# A minibinder against a DinB family protein

The most distinctive residue of this site was an arginine, projecting from a target helix into a row of binder aspartates. The target was a DinB family protein from Terriglobia, and the binder a helical miniprotein of 76 residues. Every structure and every effect on binding described here was computed, not measured.

Target sequence: MDLTVHFQLLARYNRIANERLYSTCACLNDAEYRKQRPGSFGSIHGLLNHILLGDRRWMGLFEEGQRATPPLGQILYDDFASLRSARVREDARIEAFFSDLDVGFWGRSFPYTNNQGKDYIESAHVACSHLFNHQTHHRGQVHIMLSQAEVAPPALDLHRIINP

Starting binder: QYRRSRRSREYFAKVDRLSDEADQMFAEMRKNGGTDEDFARYAAVKERLREALREAIKNGSPSERKIYQRLLAALR

The two are predicted to dock like this:
Amino acid sequence: MDLTVHFQLLARYNRIANERLYSTCACLNDAEYRKQRPGSFGSIHGLLNHILLGDRRWMGLFEEGQRATPPLGQILYDDFASLRSARVREDARIEAFFSDLDVGFWGRSFPYTNNQGKDYIESAHVACSHLFNHQTHHRGQVHIMLSQAEVAPPALDLHRIINP
Amino acid sequence: QYRRSRRSREYFAKVDRLSDEADQMFAEMRKNGGTDEDFARYAAVKERLREALREAIKNGSPSERKIYQRLLAALR
Repeated sequence: MDLTVHFQLLARYNRIANERLYSTCACLNDAEYRKQRPGSFGSIHGLLNHILLGDRRWMGLFEEGQRATPPLGQILYDDFASLRSARVREDARIEAFFSDLDVGFWGRSFPYTNNQGKDYIESAHVACSHLFNHQTHHRGQVHIMLSQAEVAPPALDLHRIINP
Repeated sequence: QYRRSRRSREYFAKVDRLSDEADQMFAEMRKNGGTDEDFARYAAVKERLREALREAIKNGSPSERKIYQRLLAALR
């Protein structure tokens, strides 16, 4: 199995995991959705916006050679329905990107400058791994916050989503 | 593949922009109320979005076609 096929699997998992997570988040009242809790990005609302921000920054780098550069804590969509719609479209963008990816992509490296002005070079393999790892990390944070809001978190095990 | 270049990105960008526009119009009407003309403008943007999705489906690779078909089905 080559890298493109591997990341196609991860992109498919990512879409389904997000569909489940957002469907569960849609059950929250607005107060619980926005409630400030200990941890990064403050709330379920803040975490869901941050995950999308991260994806847009990586996809901009991969597709355009440039990162979108809003502040890391920016709220992209205050309205949950608008955020959910944007999540669905970004997951489609990610799946489309890997579906027809040229194998030469895996030989690329991506120079960029972080928010502190430090320069980095990321290999395509590492950058794509981080795209999905970053989402999984923060989905885990949302998952526990759902339990704290007394909403049953969705099942997100990769092998059960791929092979139900 | 290498053709997943400017043209493919342009199809997504148009779909993404029209979706954002429709969502913003709906959110505003929910927050502040909407006139019959507001709802007519919203419906017109939704129809332009459907046409953009049909164009992406027509011109996409087999894999892209399936992805855009899923997006179109979710609109109704």

That arginine, target Arg89, formed salt bridges with Asp16, Asp20 and Asp23 on the binder's first helix, while binder Phe12 lay against it. From the binder's third helix, Ile67 and Leu71 rested on the surface around target Ala92. Each variant was compared with its parent, the best design up to that point.

## 1. Positions 9 and 70

With lysine in place of Arg9 and histidine in place of Arg70, binding was expected to fall steeply relative to the parent. Arg9, on the first helix, had rested against target Glu63. Arg70, on the third, had paired with target Glu95 while lying against the like-charged target Arg15. Histidine, shorter and mostly neutral, would struggle to keep that salt bridge, but the complex could not be modelled reliably, and neither mutation could be singled out.

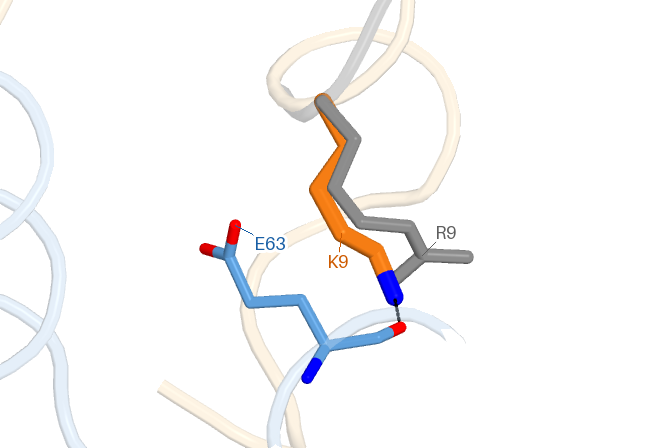
Lysine in place of Arg9 near target Glu63, with the old side chain gray, the new one orange and the target blue. Each close-up shows one of several predicted models, with close polar atoms joined by dashes; a bond that most other predictions lack is treated as absent in the text.

## 2. Position 23

Alanine in place of Asp23 gave a binder predicted to hold the target far more loosely. This first-helix aspartate had touched target Ser82, hydrogen-bonded to Ser85 and formed a salt bridge with Arg89. A methyl group can supply neither polar interaction, which probably explains why no convincing binding mode emerged.

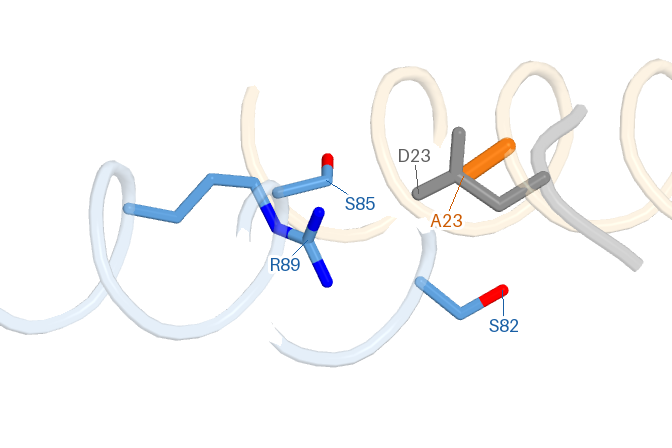
Alanine in place of Asp23, with target Ser82, Ser85 and Arg89.

## 3. Position 64

Set against the parent, asparagine in place of Glu64 was computed to be worse. The glutamate, on the binder's third helix, had sat close to the like charge of target Asp100. Asparagine hydrogen-bonded to target Ser99 and Asp100 and leaned on Ala96, and binder Ser8 also gained a hydrogen bond to Asp100. All this looked favorable, so the contacts did not explain the decline.

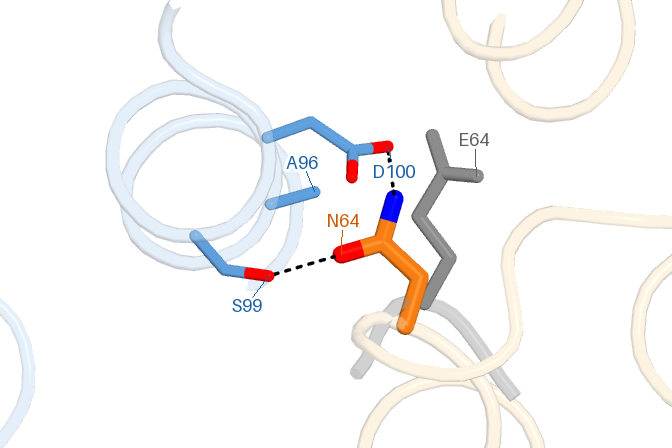
Asparagine in place of binder Glu64, with target Ala96, Ser99 and Asp100.

## 4. Positions 3 and 48

The binder received phenylalanine in place of Arg3 and glutamine in place of Arg48, and the predicted result was an improvement. Neither arginine had engaged the target steadily. Phe3, in the N-terminal loop, settled against target Phe62, Glu63 and Phe110, and binder Arg9 gained a salt bridge to target Glu64. Gln48, on the second helix, made no lasting contact. Aromatic packing was the likelier cause, although the mutations were not tested separately. This variant became the parent.

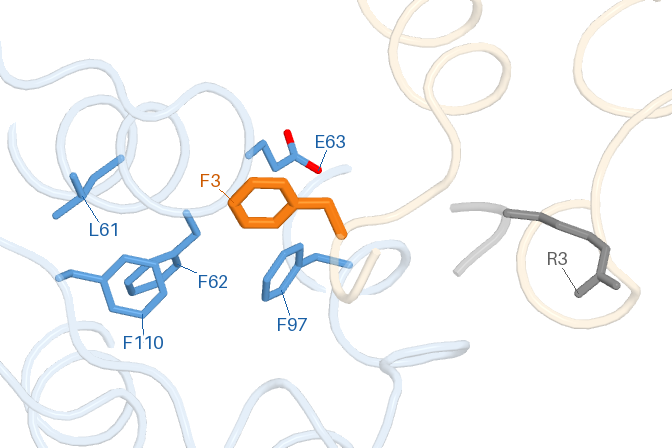
Phenylalanine in place of Arg3, with the old binder laid onto the new pose beside target Leu61, Phe62, Glu63, Phe97 and Phe110.

## 5. Positions 2 and 12

The variant with lysine in place of Tyr2 and methionine in place of Phe12 was predicted to bind much worse. In the parent, Tyr2 had reached from the loop to target Phe105 and Arg108, and Phe12 had covered target Arg89 and Arg93. The variant could not be placed with confidence. Losing either ring might have hurt, as might bringing a positive charge toward Arg108.

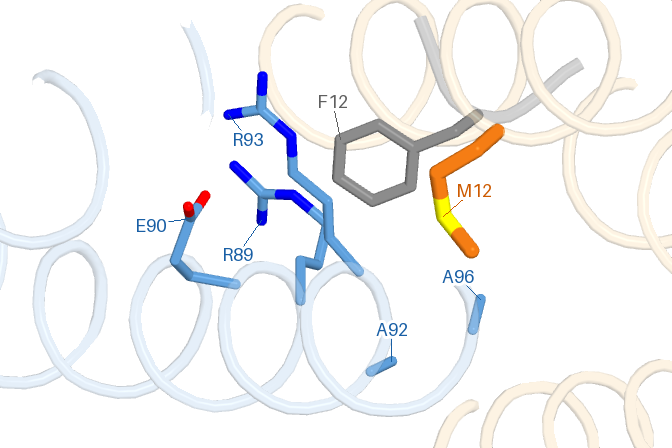
Methionine in place of Phe12, with target Arg89, Glu90, Ala92, Arg93 and Ala96.

## 6. Position 71

After phenylalanine was put in place of Leu71, modelled binding was far weaker. The leucine had seated the third helix against target Ala92. A small alanine lets helices approach closely, so a larger, rigid ring may have wedged them apart, though there was no dependable structure in which to check.

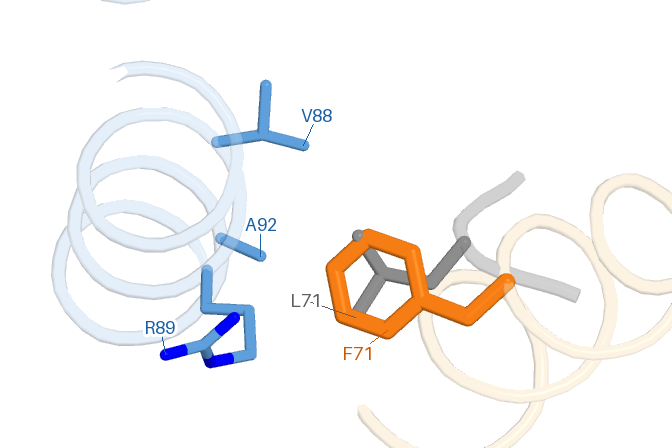
Phenylalanine in place of Leu71, with target Val88, Arg89 and Ala92.

## 7. Positions 2, 16 and 19

With glutamine in place of Tyr2, leucine in place of Asp16 and glycine in place of Ser19, binding was expected to drop sharply. Gone were the ring that had met target Phe105 and Arg108, a carboxylate paired with target Arg89, and a serine resting on that same arginine. No trustworthy complex emerged, and the loss could not be divided among the mutations.

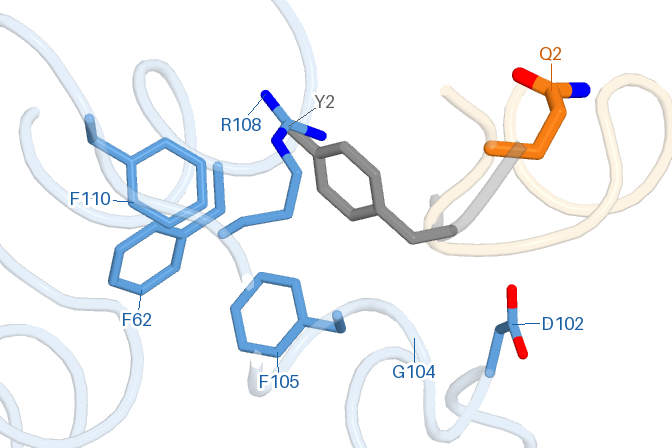
Glutamine in place of Tyr2, with target Phe62, Asp102, Gly104, Phe105, Arg108 and Phe110.

## 8. Position 27

Valine in place of Ala27 gave a binder predicted to hold the target more tightly. The alanine had made no stable contact, whereas valine reached Asp79 in a target loop. Its extra bulk, one turn beyond binder Asp23, seemed to extend the first helix's footprint. The mutation was carried forward.

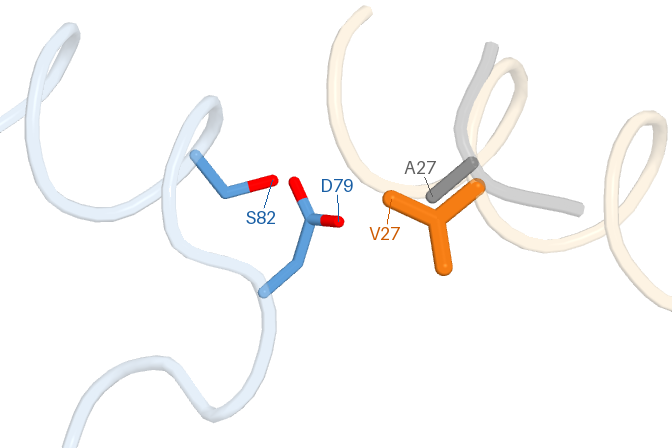
Valine in place of Ala27, with target Asp79 and Ser82.

## 9. Positions 1, 19 and 24

Compared with the parent, serine in place of Gln1, glycine in place of Ser19 and arginine in place of Gln24 were together computed to be better. Ser1 grazed target Asp102, where the glutamine had held nothing, and position 24 remained without a steady partner. Gly19 only brushed target Arg89, on which the serine had rested, and binder Phe3 lost target Phe110. These contacts offered no clear reason for the gain, but the variant became the parent.

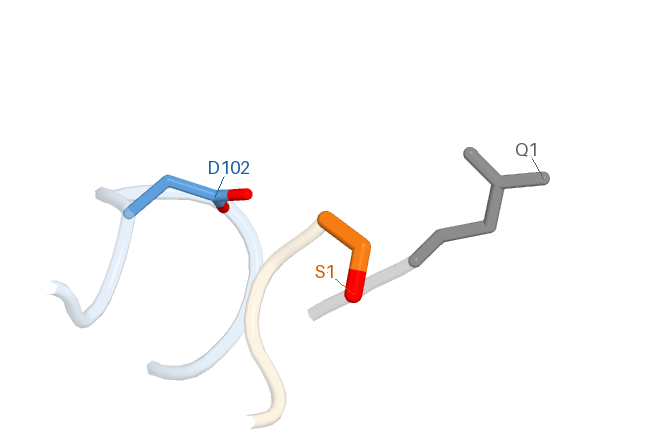
Serine in place of Gln1, with target Asp102.

## 10. Position 13

The binder received asparagine in place of Ala13, and the prediction was essentially unchanged. The alanine, on the first helix, had no regular partner, and the longer amide only skimmed target Glu64. The position apparently lay at the rim of the interface. The parent was retained.

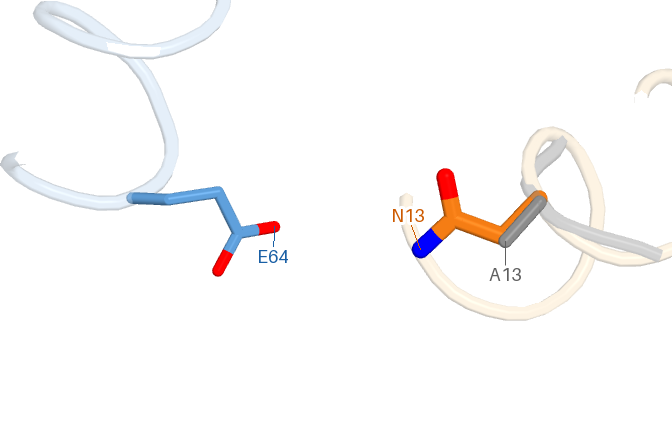
Asparagine in place of Ala13, with target Glu64.

## 11. Positions 4, 64 and 70

The variant with histidine in place of Arg4, serine in place of Glu64 and lysine in place of Arg70 was predicted to bind much worse. Loop position 4 had no steady contact in either this parent or the variant. Ser64 lightly touched target Ala96, Ser99 and Asp100, and binder Ser63 gained hydrogen bonds to Asp100 and the Ser99 backbone. Lys70 lost the salt bridge to target Glu95 and the packing against target Arg15, yet stayed near Arg15's charge. Repulsion without compensation was a plausible cause, though not an isolated one.

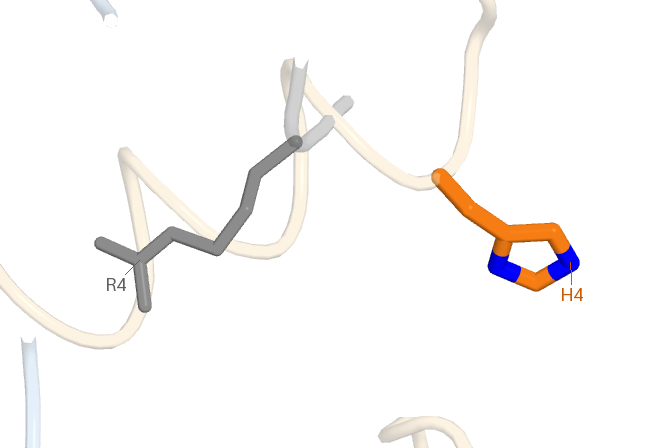
Histidine in place of Arg4, with the old binder laid onto the new pose and no target residue near enough to draw.

## 12. Positions 2, 12 and 16

After arginine was put in place of Tyr2, tyrosine in place of Phe12 and glutamate in place of Asp16, modelled binding was far weaker. Tyr2 had no firm contact in this parent, and Arg2 brought a like charge near target Arg108. Tyr12 kept target Arg93 and hydrogen-bonded to Glu90, but left Arg89. Glu16 paired with target Arg56 as well as Arg89, while binder Asp20 lost its Arg89 salt bridge and its packing against target Tyr77. The new polar contacts may have come at the cost of the arrangement around Arg89.

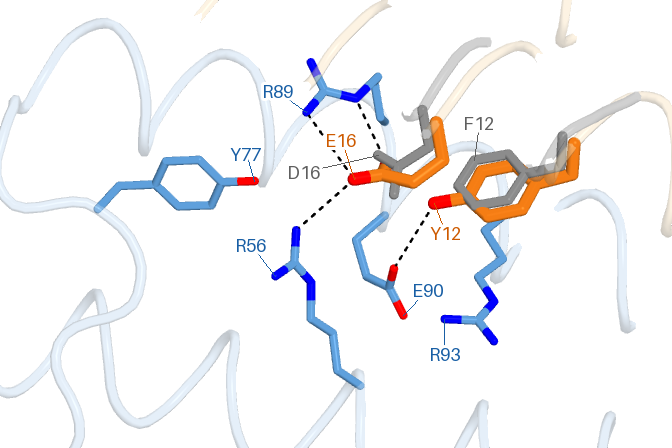
Tyrosine in place of Phe12 and glutamate in place of Asp16, with target Arg56, Tyr77, Arg89, Glu90 and Arg93.

## 13. Position 16

With leucine in place of Asp16 on its own, binding was expected to decrease greatly. Leucine lay against target Arg89 and Arg93, but the salt bridge to Arg89 was gone. Binder Phe12 shifted from Arg89 to target Ala92, and the backbone of binder Gly19 picked up a hydrogen bond to Arg89. Hydrophobic contact was apparently a poor substitute for a negative charge in so basic a patch.

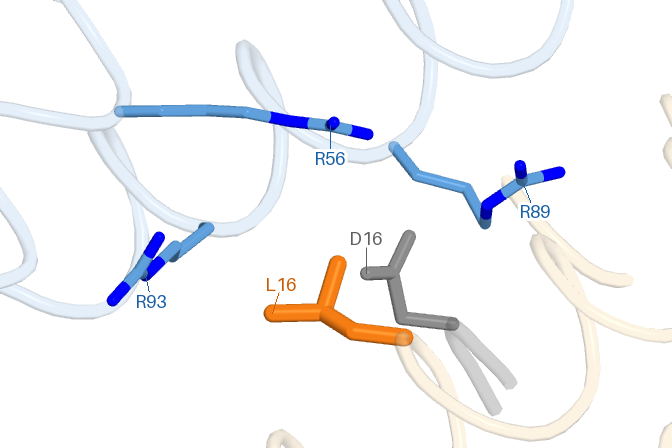
Leucine in place of Asp16, with target Arg56, Arg89 and Arg93.

## 14. Position 12

Methionine in place of Phe12 gave a binder predicted to hold the target more loosely. It kept target Arg93 but exchanged Arg89 for Ala92, and binder Asp23 lost its packing against target Ser82. A flat ring can lie along arginine side chains and interact with their charge, which a flexible thioether probably did less well.

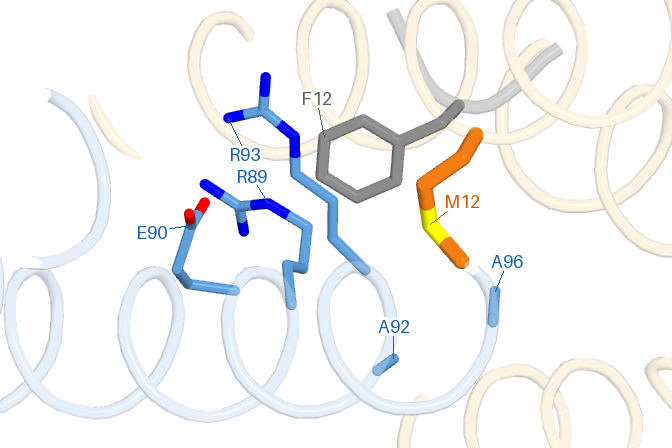
Methionine in place of Phe12, with target Arg89, Glu90, Ala92, Arg93 and Ala96.

## 15. Positions 9, 23 and 64

Against the parent, asparagine in place of Arg9, glutamine in place of Asp23 and histidine in place of Glu64 were together computed to be worse. Where Arg9 had rested on target Glu63, Asn9 merely grazed target Glu63 and Glu64. Gln23 lay against target Ala81, Ser82 and Ser85 without the aspartate's hydrogen bond or salt bridge. His64 contacted target Ala96 and Asp100 and hydrogen-bonded to Ser99 and the Ala96 backbone, while binder Ser63 also engaged Ser99. The losses along the first helix seemingly outweighed anything these additions offered.

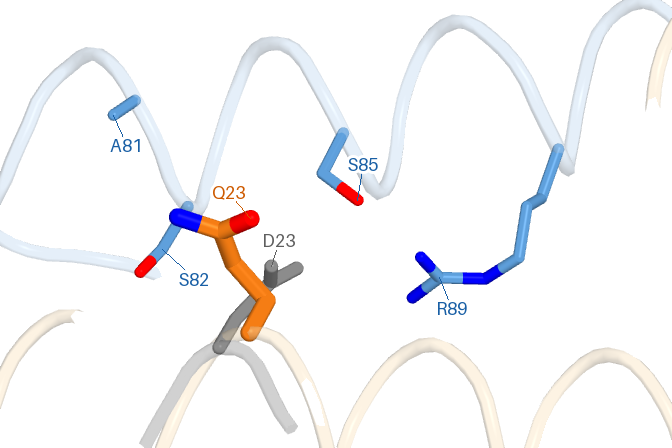
Glutamine in place of Asp23, with target Ala81, Ser82, Ser85 and Arg89.

## 16. Positions 9, 16 and 27

The binder received isoleucine in place of Arg9, leucine in place of Asp16 and alanine in place of Val27, and the predicted result was a severe decline. The parent's residues had met target Glu63, Arg89 and Asp79, respectively, and the variant found no reliable position on the target. Leu16 had been very costly alone and Ala27 undid an earlier gain, so both probably contributed. The part played by Ile9 remained unknown.

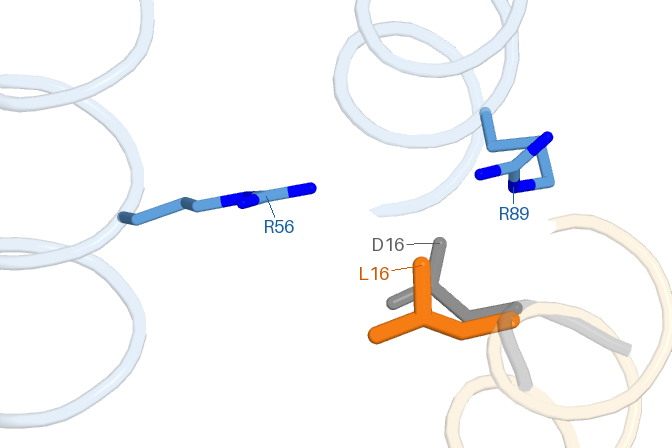
Leucine in place of Asp16, with the variant laid onto the parent's pose beside target Arg56 and Arg89.

## 17. Positions 39, 61 and 76

The variant with glutamine in place of Phe39, threonine in place of Ser61 and leucine in place of Arg76 was predicted to bind better. Thr61, in the loop before the third helix, kept the serine's hydrogen bond to target Asp100 and added packing there, as an extra methyl group allows. Position 39 on the second helix and position 76 at the C-terminus had no steady contact before or after. Binder Leu71 now reached target Arg89, and binder Leu75 met target Ser85 and Arg89, suggesting a better-seated third helix. No single mutation could be credited, and all were kept.

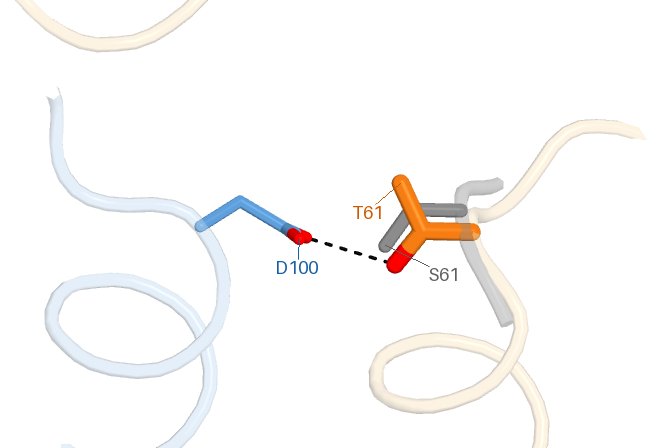
Threonine in place of Ser61, with target Asp100.

## What the target wants from a binder

Variant 17 was the overall best, predicted to bind far better than the starting design. It had accumulated Ser1, Phe3, Gly19, Arg24, Val27, Gln39, Gln48, Thr61 and Leu76.

Final binder: SYFRSRRSREYFAKVDRLGDEADRMFVEMRKNGGTDEDQARYAAVKEQLREALREAIKNGTPSERKIYQRLLAALL

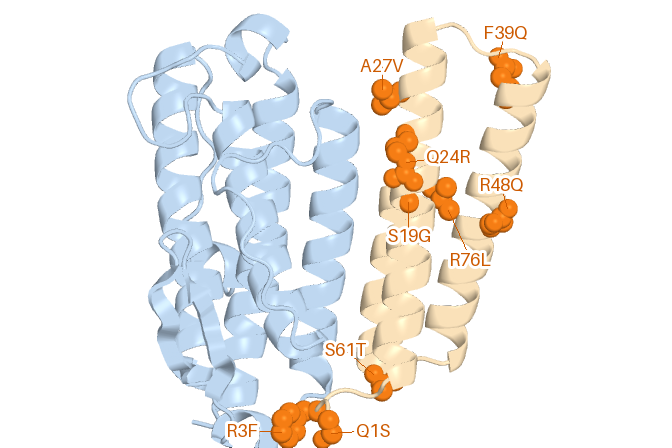
The whole final complex, with the target pale blue, the binder pale orange and side chains that differ from the start as orange spheres.

Above all, the predictions favored surrounding target Arg89 with aspartates at binder positions 16, 20 and 23 and a phenylalanine at 12. Single mutations supported Phe12, Asp16 and Asp23, while the case for Asp20 rested on its contacts. On the third helix, the favored designs presented aliphatic side chains at 67, 71 and 75 to the target helix from Ser85 to Ala96, and paired Arg70 with target Glu95.

The predicted gains came with changes toward the edges: valine at 27 against target Asp79 and, alongside other mutations, threonine at 61 against target Asp100 and phenylalanine at 3 among the target's aromatic residues, ending on Phe105. The predictions argued against neutralizing binder Asp16 or Asp23, replacing Phe12 or putting a ring at 71. They also gave no reward for removing binder Glu64, despite its like-charged neighbor: every variant that did so fared worse, even with new hydrogen bonds.